# Mutations in a minibinder against a Pseudomonas FluMu domain protein

A loop tyrosine was the only aromatic residue in the site examined on the Mu-like prophage FluMu N-terminal domain-containing protein from Pseudomonas. Beyond it, the site continued along strands and loops bearing threonines, aliphatic and basic side chains, and glycines. The binder was a helical miniprotein of 84 residues.

Target sequence: MAKPIKGDSAEQSAPPVVAQVKYRDTVYRTRTLILQGGRALPVKAFTVAVNQDDEQALAYLAAHPDLELIQE

Starting binder sequence: SEDERKKRAGIMALGRLLMELRKLGSPKVNTAIRIFNLYVREIAPEASFREFIQFVKDLANYLKDEKEIANAVREFAEMLKAMQ

Predicted starting complex, target first:
Amino acid sequence: MAKPIKGDSAEQSAPPVVAQVKYRDTVYRTRTLILQGGRALPVKAFTVAVNQDDEQALAYLAAHPDLELIQE
Amino acid sequence: SEDERKKRAGIMALGRLLMELRKLGSPKVNTAIRIFNLYVREIAPEASFREFIQFVKDLANYLKDEKEIANAVREFAEMLKAMQ
């Protein structure tokens, strides 16, 4: 009998831990980035971090002229 | 500091302005109020007065399709700049 399981990976979609993608803000140490739908992303210490599965935020950040992807 | 005091006063004044603008019934003003509340909680403690002024300008840009409303917020930002 099959178990109704979300996610077939060892890393289930538990809310507390999602890998982050970080961008460097080359202009402001602190600001609020406002996405088209009114969703806001905080920049702190020249850095904004979003979940790696956050497609809307990633698309916005990648297109933003002031932001640079931080590869760690 | 004087900049920190100006920032706090500006934040309170922006809150009052947004509540007045809310009376015009725009859904975008309701969203701007939520963005403002998040800013106050998460960003404002670490932000400079100059960075707060930039937040006000960014909020005006979010509201740009509401010309009268955006102009009021933009004028508020200009008043803050004059205090620097």
């Amino acid at each position: 009998m099959a178990k109704p399981i979300k996610g077939d990976s060892a890393e289930q979609s538990a809310p507390p831990v999602v890998a982050q993608v970080k961008y460097r803000d080359t202009v402001y140490r602190t600001r609020t980035l406002i996405l088209q739908g009114g969703r806001a992303l905080p920049v702190k210490a020249f850095t904004v971090a979003v979940n790696q599965d956050d497609e809307q935020a990633l698309a916005y950040l990648a297109a933003h002229p002031d932001l640079e992807l931080i590869q760690e | 500091s004087e900049d920190e005091r100006k920032k706090r006063a500006g934040i309170m004044a922006l809150g009052r302005l947004l509540m007045e603008l809310r009376k015009l019934g725009s859904p975008k003003v309701n969203t701007a109020i939520r963005i403002f509340n998040l800013y106050v909680r998460e960003i404002a403690p670490e932000a400079s007065f100059r960075e707060f002024i930039q937040f006000v300008k960014d909020l005006a840009n979010y509201l740009k399709d509401e010309k009268e409303i955006a102009n009021a917020v933009r004028e508020f930002a200009e008043m803050l700049k004059a205090m620097q």

Nothing was measured in a laboratory: all structures were computed, and each effect was judged from the predicted interface.

In the starting complex, binder helix 2 placed T31 against target G38, I35 against I34, G38 and A40, and I43 against T30, P42 and K44, while its E42 formed a salt bridge with target K44. On helix 3, R50, E51 and Q54 surrounded the target tyrosine, Y28. Binder F55 rested on target T32, and binder Y62 on I34 and G38. Each trial was built from and compared with the best design up to that point, called the parent.

## Trial 1: I43V and Y62F

Combining I43V in helix 2 with Y62F in helix 3 was predicted to diminish binding sharply. In the parent, I43 had lain against target T30, P42 and K44, and Y62 against I34 and G38, whereas the variant could not be placed reliably. Both mutations were conservative, removing a methylene and a hydroxyl respectively. The result suggested a close fit at one or both positions, without showing which.

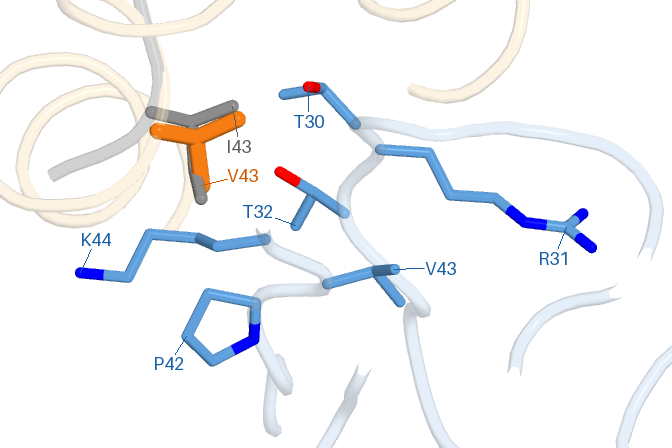
I43V with target T30, R31, T32, P42, V43 and K44, showing the old side chain in gray, the new one in orange and target residues in blue. Only one of the repeated predictions is pictured each time, with dashes for its possible hydrogen bonds; the text counts only contacts that most of the models share.

## Trial 2: E51L

The helix 3 mutation E51L was predicted to be very harmful. The glutamate had contacted target Y28 and T30 and hydrogen-bonded to the T30 backbone, and with leucine no dependable complex emerged. Leucine offers nonpolar surface but cannot accept a hydrogen bond, so loss of the backbone bond was a plausible cause.

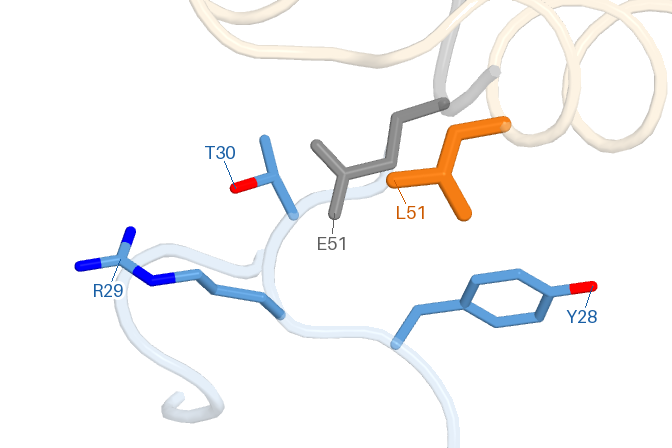
E51L with target Y28, R29 and T30.

## Trial 3: L59H

A large loss of binding was predicted for L59H, in helix 3. The leucine had only grazed target I34, yet the histidine variant had no well-defined binding position. So slight a contact did not explain the result. The polar ring may instead have disturbed packing between the binder's own helices.

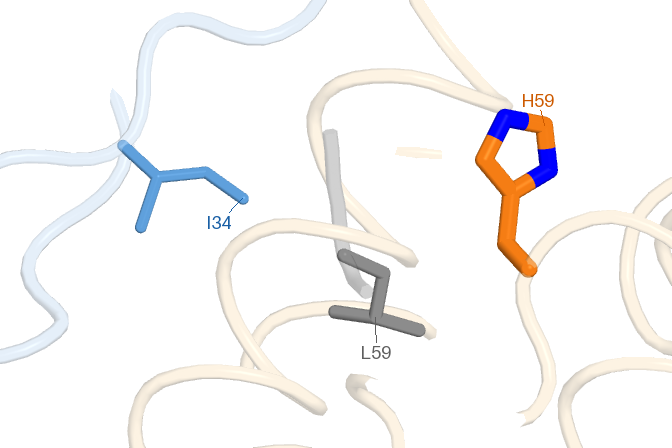
L59H near target I34, with the variant laid onto the parent's pose.

## Trial 4: Q54V and Y62S

Together, Q54V and Y62S in helix 3 were predicted to be strongly harmful. Q54 had rested against target Y28 and hydrogen-bonded to it, and Y62 had covered target I34 and G38. The variant's placement was uncertain. Valine removed a polar amide and serine removed an aromatic ring, and either loss could have been responsible.

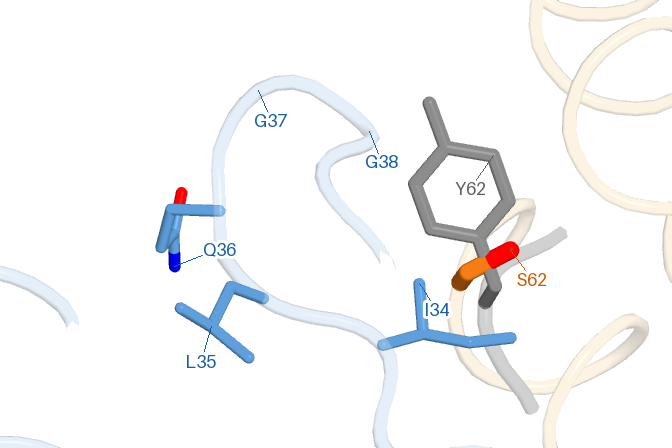
Y62S with target I34, L35, Q36, G37 and G38.

## Trial 5: D3E and L38K

Pairing D3E in helix 1 with L38K in helix 2 was predicted to boost binding, and both mutations were carried forward into the new parent. Position 3 had no persistent target contact before or after, and K38 only brushed target A40, as the leucine had. The contacts therefore did not explain the gain. Glutamate favors helices more than aspartate, and lysine suits solvent better than leucine, so an effect on the binder itself was possible, but neither mutation was tested alone.

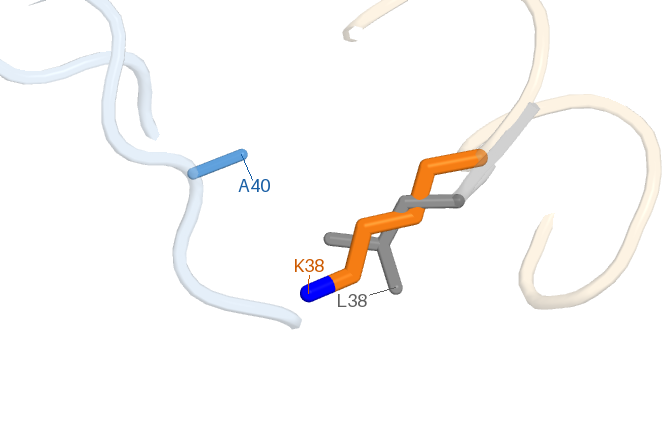
L38K beside target A40.

## Trial 6: Q54H and Y62R

Binding was predicted to diminish greatly with Q54H and Y62R. The parent's Q54 had hydrogen-bonded to target Y28 and its Y62 had lain over I34 and G38, but the variant found no reliable position. Histidine presents its polar atoms differently from glutamine, and arginine would bring a charge to a largely nonpolar patch. Their effects could not be separated.

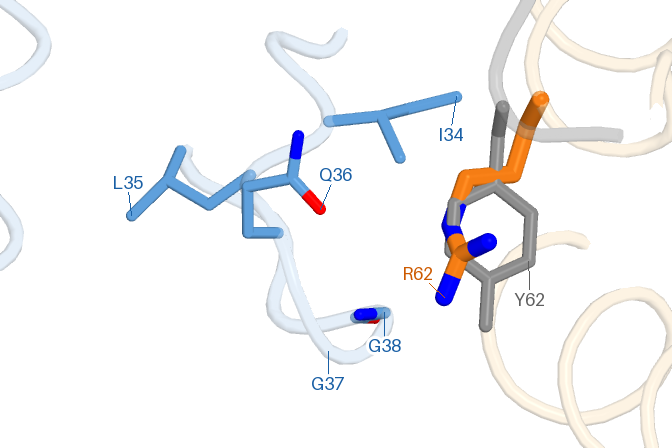
Y62R with target I34, L35, Q36, G37 and G38.

## Trial 7: E51Q

On its own, E51Q was predicted to be highly harmful. E51 had engaged target Y28 and the T30 backbone, and no credible complex was obtained with glutamine. Glutamine keeps nearly the same shape but drops the charge and turns an acceptor oxygen into a donor group. This implied that the target loop favored the carboxylate itself, probably as a partner for backbone NH groups.

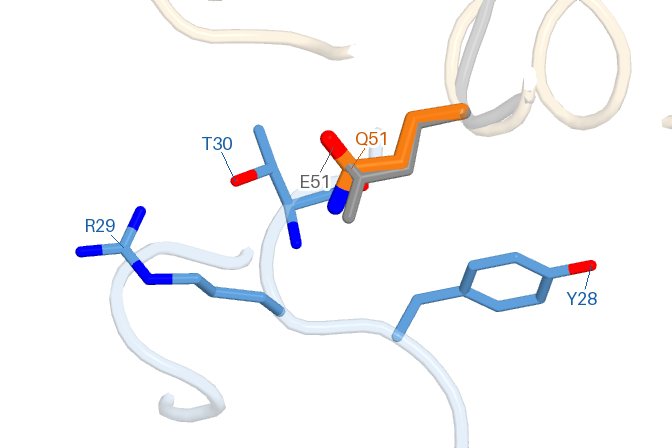
E51Q with target Y28, R29 and T30, with the variant laid onto the parent's pose.

## Trial 8: R50Y and E51L

The adjacent helix 3 mutations R50Y and E51L were predicted to diminish binding severely. Both original residues had leaned on target Y28, with E51 also bonded to the T30 backbone, and the variant could not be positioned with confidence. Because E51L alone had already been very harmful, the trial showed only that an aromatic ring at position 50 did not rescue it.

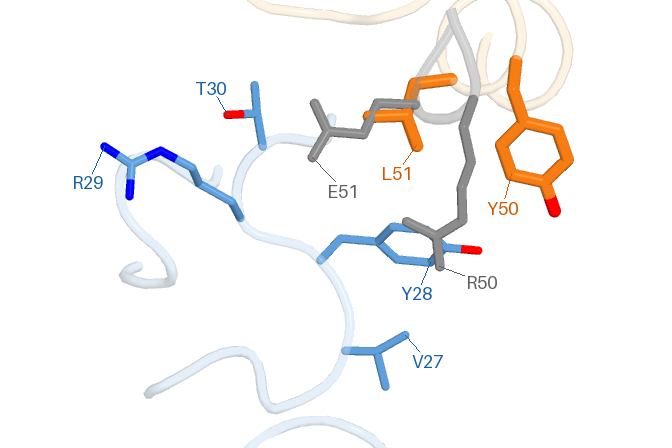
R50Y and E51L with target V27, Y28, R29 and T30.

## Trial 9: D58G

D58G, in helix 3, was predicted to be harmful, though less so than the preceding losses. The aspartate had lightly touched target R31, T32 and I34. Glycine kept only a faint contact with I34, and binder L59 settled more firmly against that residue. The decline may have reflected the loss of a negative charge near target R31, or glycine's tendency to loosen helices.

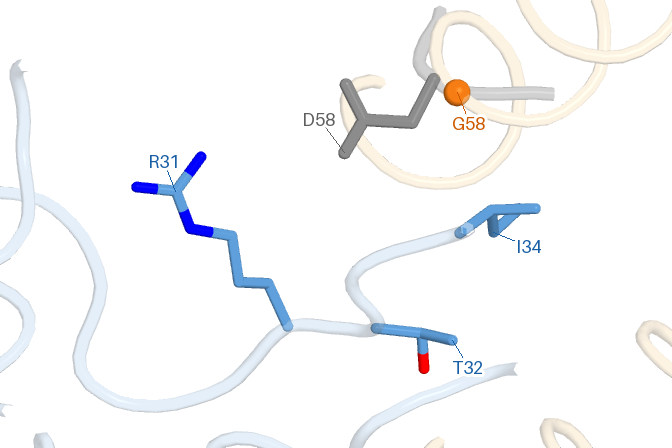
D58G with target R31, T32 and I34.

## Trial 10: L59M

The mutation L59M was predicted to be harmless, leaving binding about unchanged, and it was not retained. Methionine skimmed target I34 just as leucine had. Set beside L59H, this suggested that position 59 needed a nonpolar chain of roughly leucine's size, perhaps more for the binder's fold than for the interface.

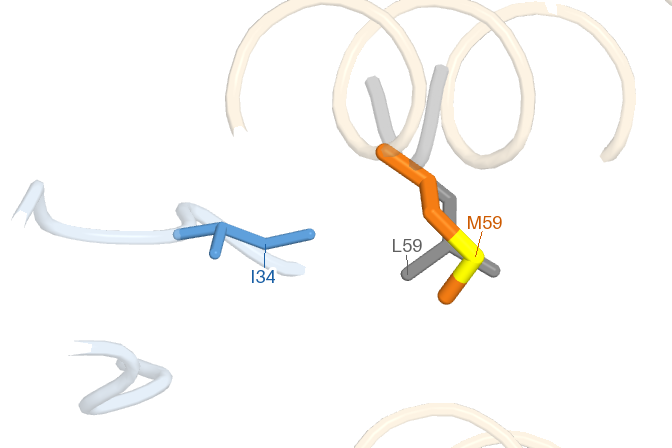
L59M beside target I34.

## Trial 11: I43Q

In helix 2, I43Q was predicted to be helpful, and this variant became the parent. The isoleucine had contacted target P42 and K44 in the preceding parent. Glutamine lay against target T30 and P42 and formed hydrogen bonds to T32 and to the backbone of R31 and V43. Binder A47, in a loop, also came to rest on target T30.

An amide can both donate and accept hydrogen bonds. The gain probably arose because glutamine satisfied polar groups on the target strands that an aliphatic side chain could not, while preserving contact with P42.

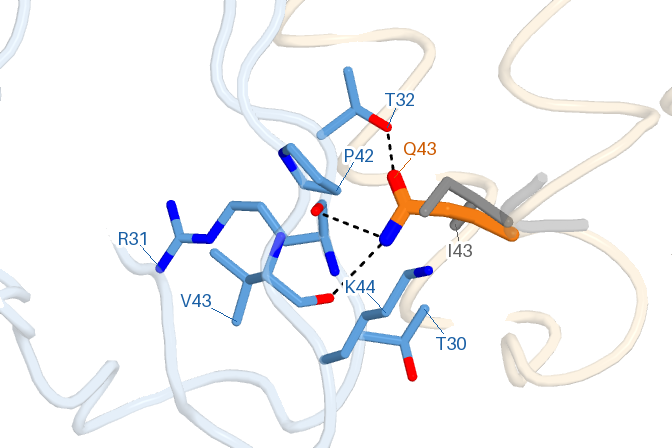
I43Q with target T30, R31, T32, P42, V43 and K44.

## Trial 12: D58E and Y62T

The helix 3 pair D58E and Y62T was predicted to be very harmful. D58 had sat at the fringe of target R31, T32 and I34, and Y62 had covered I34 and G38, while the variant's binding position was unresolved. Glutamate kept the charge, whereas threonine was much smaller than tyrosine and poorly suited to a helix. Y62T was thus the likelier cause, although it was not isolated.

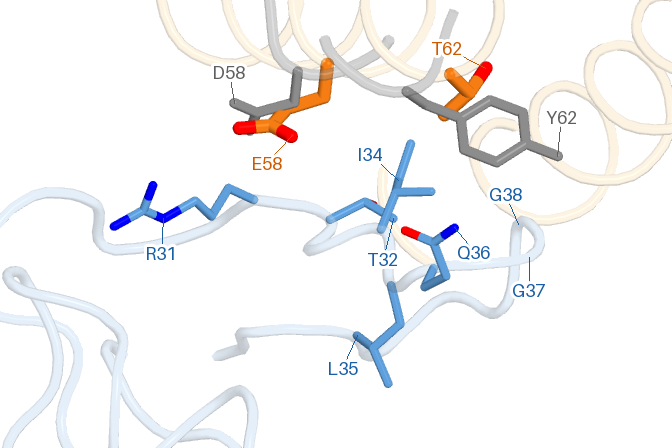
D58E and Y62T with target R31, T32, I34, L35, Q36, G37 and G38.

## Trial 13: E51A and Y62P

Introducing E51A with Y62P was predicted to diminish binding drastically. In this parent, E51 hydrogen-bonded to the backbone of target R29 as well as T30, and Y62 still lay on I34 and G38. No trustworthy complex was modelled for the variant. Alanine removed the carboxylate, and proline both removed the aromatic ring and risked distorting helix 3, so either might have sufficed.

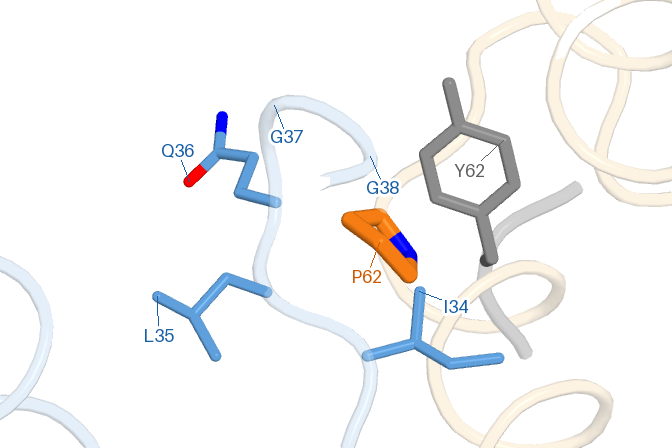
Y62P with target I34, L35, Q36, G37 and G38, with the variant laid onto the parent's pose.

## Trial 14: E51N and Q54T

E51N and Q54T were jointly predicted to be strongly harmful. N51 kept contact with target Y28 and the hydrogen bond to the T30 backbone, but lost the R29 backbone bond and the close fit against T30. T54 touched and hydrogen-bonded to Y28, as Q54 had. Elsewhere, binder Q43 lost its contact with target P42 and its bond to the V43 backbone, and binder A47 left T30, although binder Y62 gained contact with target Q36.

The shorter side chains may have shifted the binder and strained the interface around Q43. The local losses fell at position 51, but a contribution from Q54T could not be excluded.

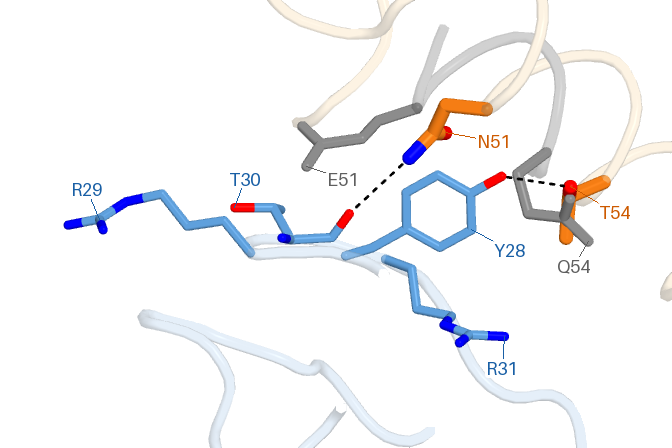
E51N and Q54T with target Y28, R29, T30 and R31.

## Trial 15: D58K

The charge reversal D58K was predicted to diminish binding greatly. The aspartate had made only glancing contacts with target R31, T32 and I34, but the lysine variant had no reliable placement. Repulsion from R31 was a reasonable inference, and it fitted the milder decline seen when glycine merely removed the charge.

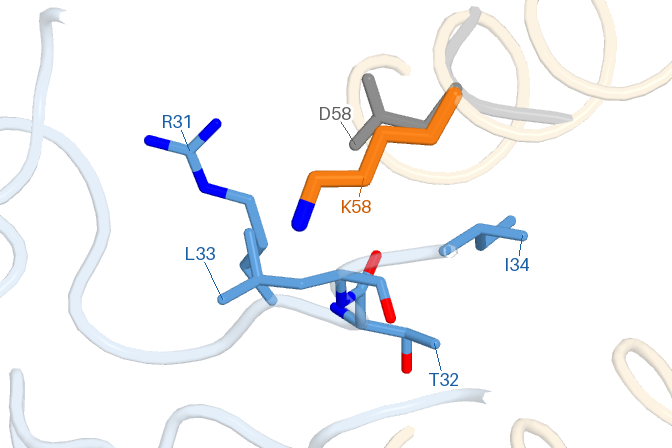
D58K with target R31, T32, L33 and I34, with the variant laid onto the parent's pose.

## Trial 16: T31D

Binder mutation T31D, in helix 2, was predicted to be essentially neutral, so the parent was kept. Threonine had rested on target G38, while aspartate only grazed G37. Binder Y62 gained contact with G37 and a hydrogen bond to the G38 backbone, and binder Q43 gained contact with target K44 but lost its bond to T32. These changes appeared to offset one another.

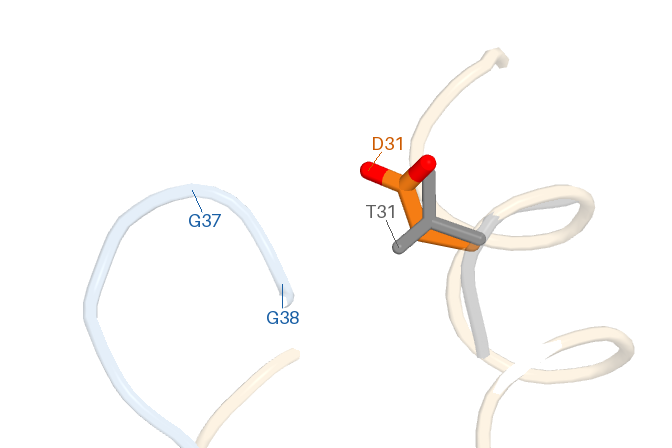
T31D with target G37 and G38.

## Trial 17: E51F

Severe harm to binding was predicted for E51F. The glutamate had fitted against target Y28 and T30 and bonded to the R29 and T30 backbone, and the phenylalanine variant yielded no convincing complex. A phenyl ring could in principle stack on Y28, but it could not replace those hydrogen bonds, consistent with a need for the carboxylate.

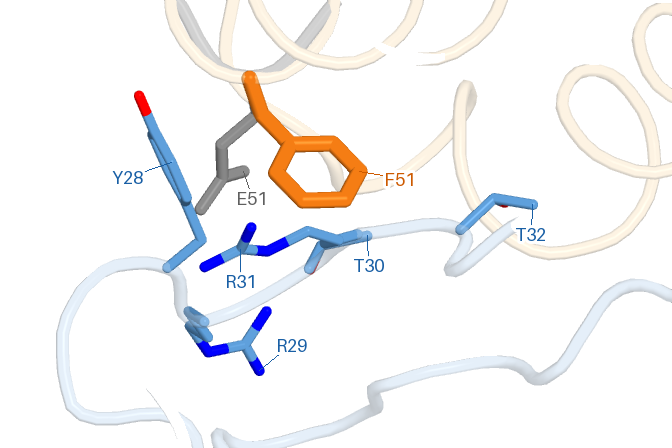
E51F with target Y28, R29, T30, R31 and T32, with the variant laid onto the parent's pose.

## Trial 18: I35R

The helix 2 mutation I35R was predicted to be highly harmful. Binder I35 had nestled against target I34 and G38, the patch also covered by binder Y62, and the arginine variant could not be placed dependably. A long, charged side chain probably suited neither the space nor the nonpolar surface there.

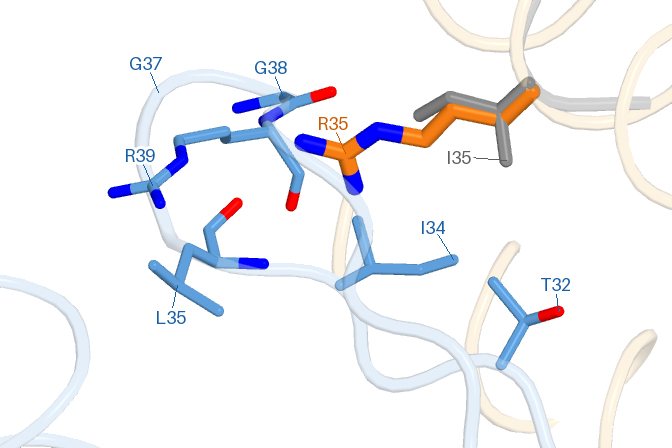
I35R with target T32, I34, L35, G37, G38 and R39.

## Final design: D3E, L38K and I43Q

The best design was the variant from trial 11, which carried D3E, L38K and I43Q. It was predicted to bind far better than the starting design, and its interface was modelled with confidence.

Final binder sequence: SEEERKKRAGIMALGRLLMELRKLGSPKVNTAIRIFNKYVREQAPEASFREFIQFVKDLANYLKDEKEIANAVREFAEMLKAMQ

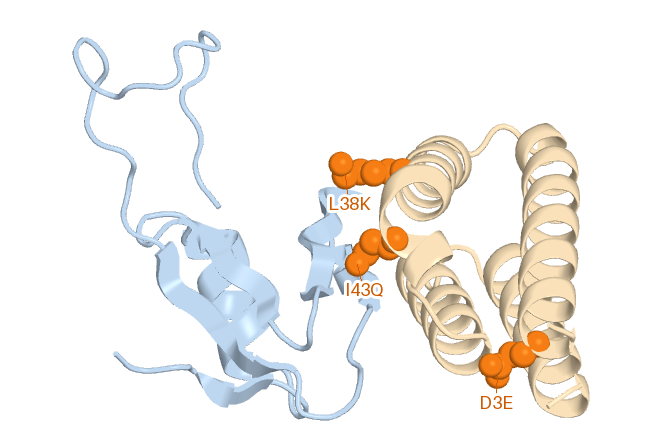
The whole final complex, with the target in pale blue, the binder in pale orange and the side chains changed by D3E, L38K and I43Q as orange spheres.

## What the predictions favored

The predictions favored polar side chains able to reach the target's backbone. Binder E51 bonded to the loop at target R29 and T30, and every variant that replaced it fared far worse, even with glutamine. At position 43, glutamine was preferred to isoleucine and linked the binder to target R31, T32 and V43. Around these residues, binder R50 and Q54 flanked target Y28, A47 met T30, and F55 covered T32, although none of them was mutated alone.

At target I34 and G38, the favored arrangement was an aliphatic side chain at binder position 35 beside a tyrosine at 62. Every variant lacking Y62 was predicted to bind much more weakly, but each carried a second mutation, so that evidence was indirect. At the margins, the predictions favored aspartate at 58 near target R31, accepted leucine or methionine at 59, and tolerated threonine or aspartate at 31. E3 and K38 were supported only as a pair.

The changes to avoid were replacement of E51, arginine at 35, lysine or glycine at 58, histidine at 59 and, less certainly, replacement of Q54 or Y62.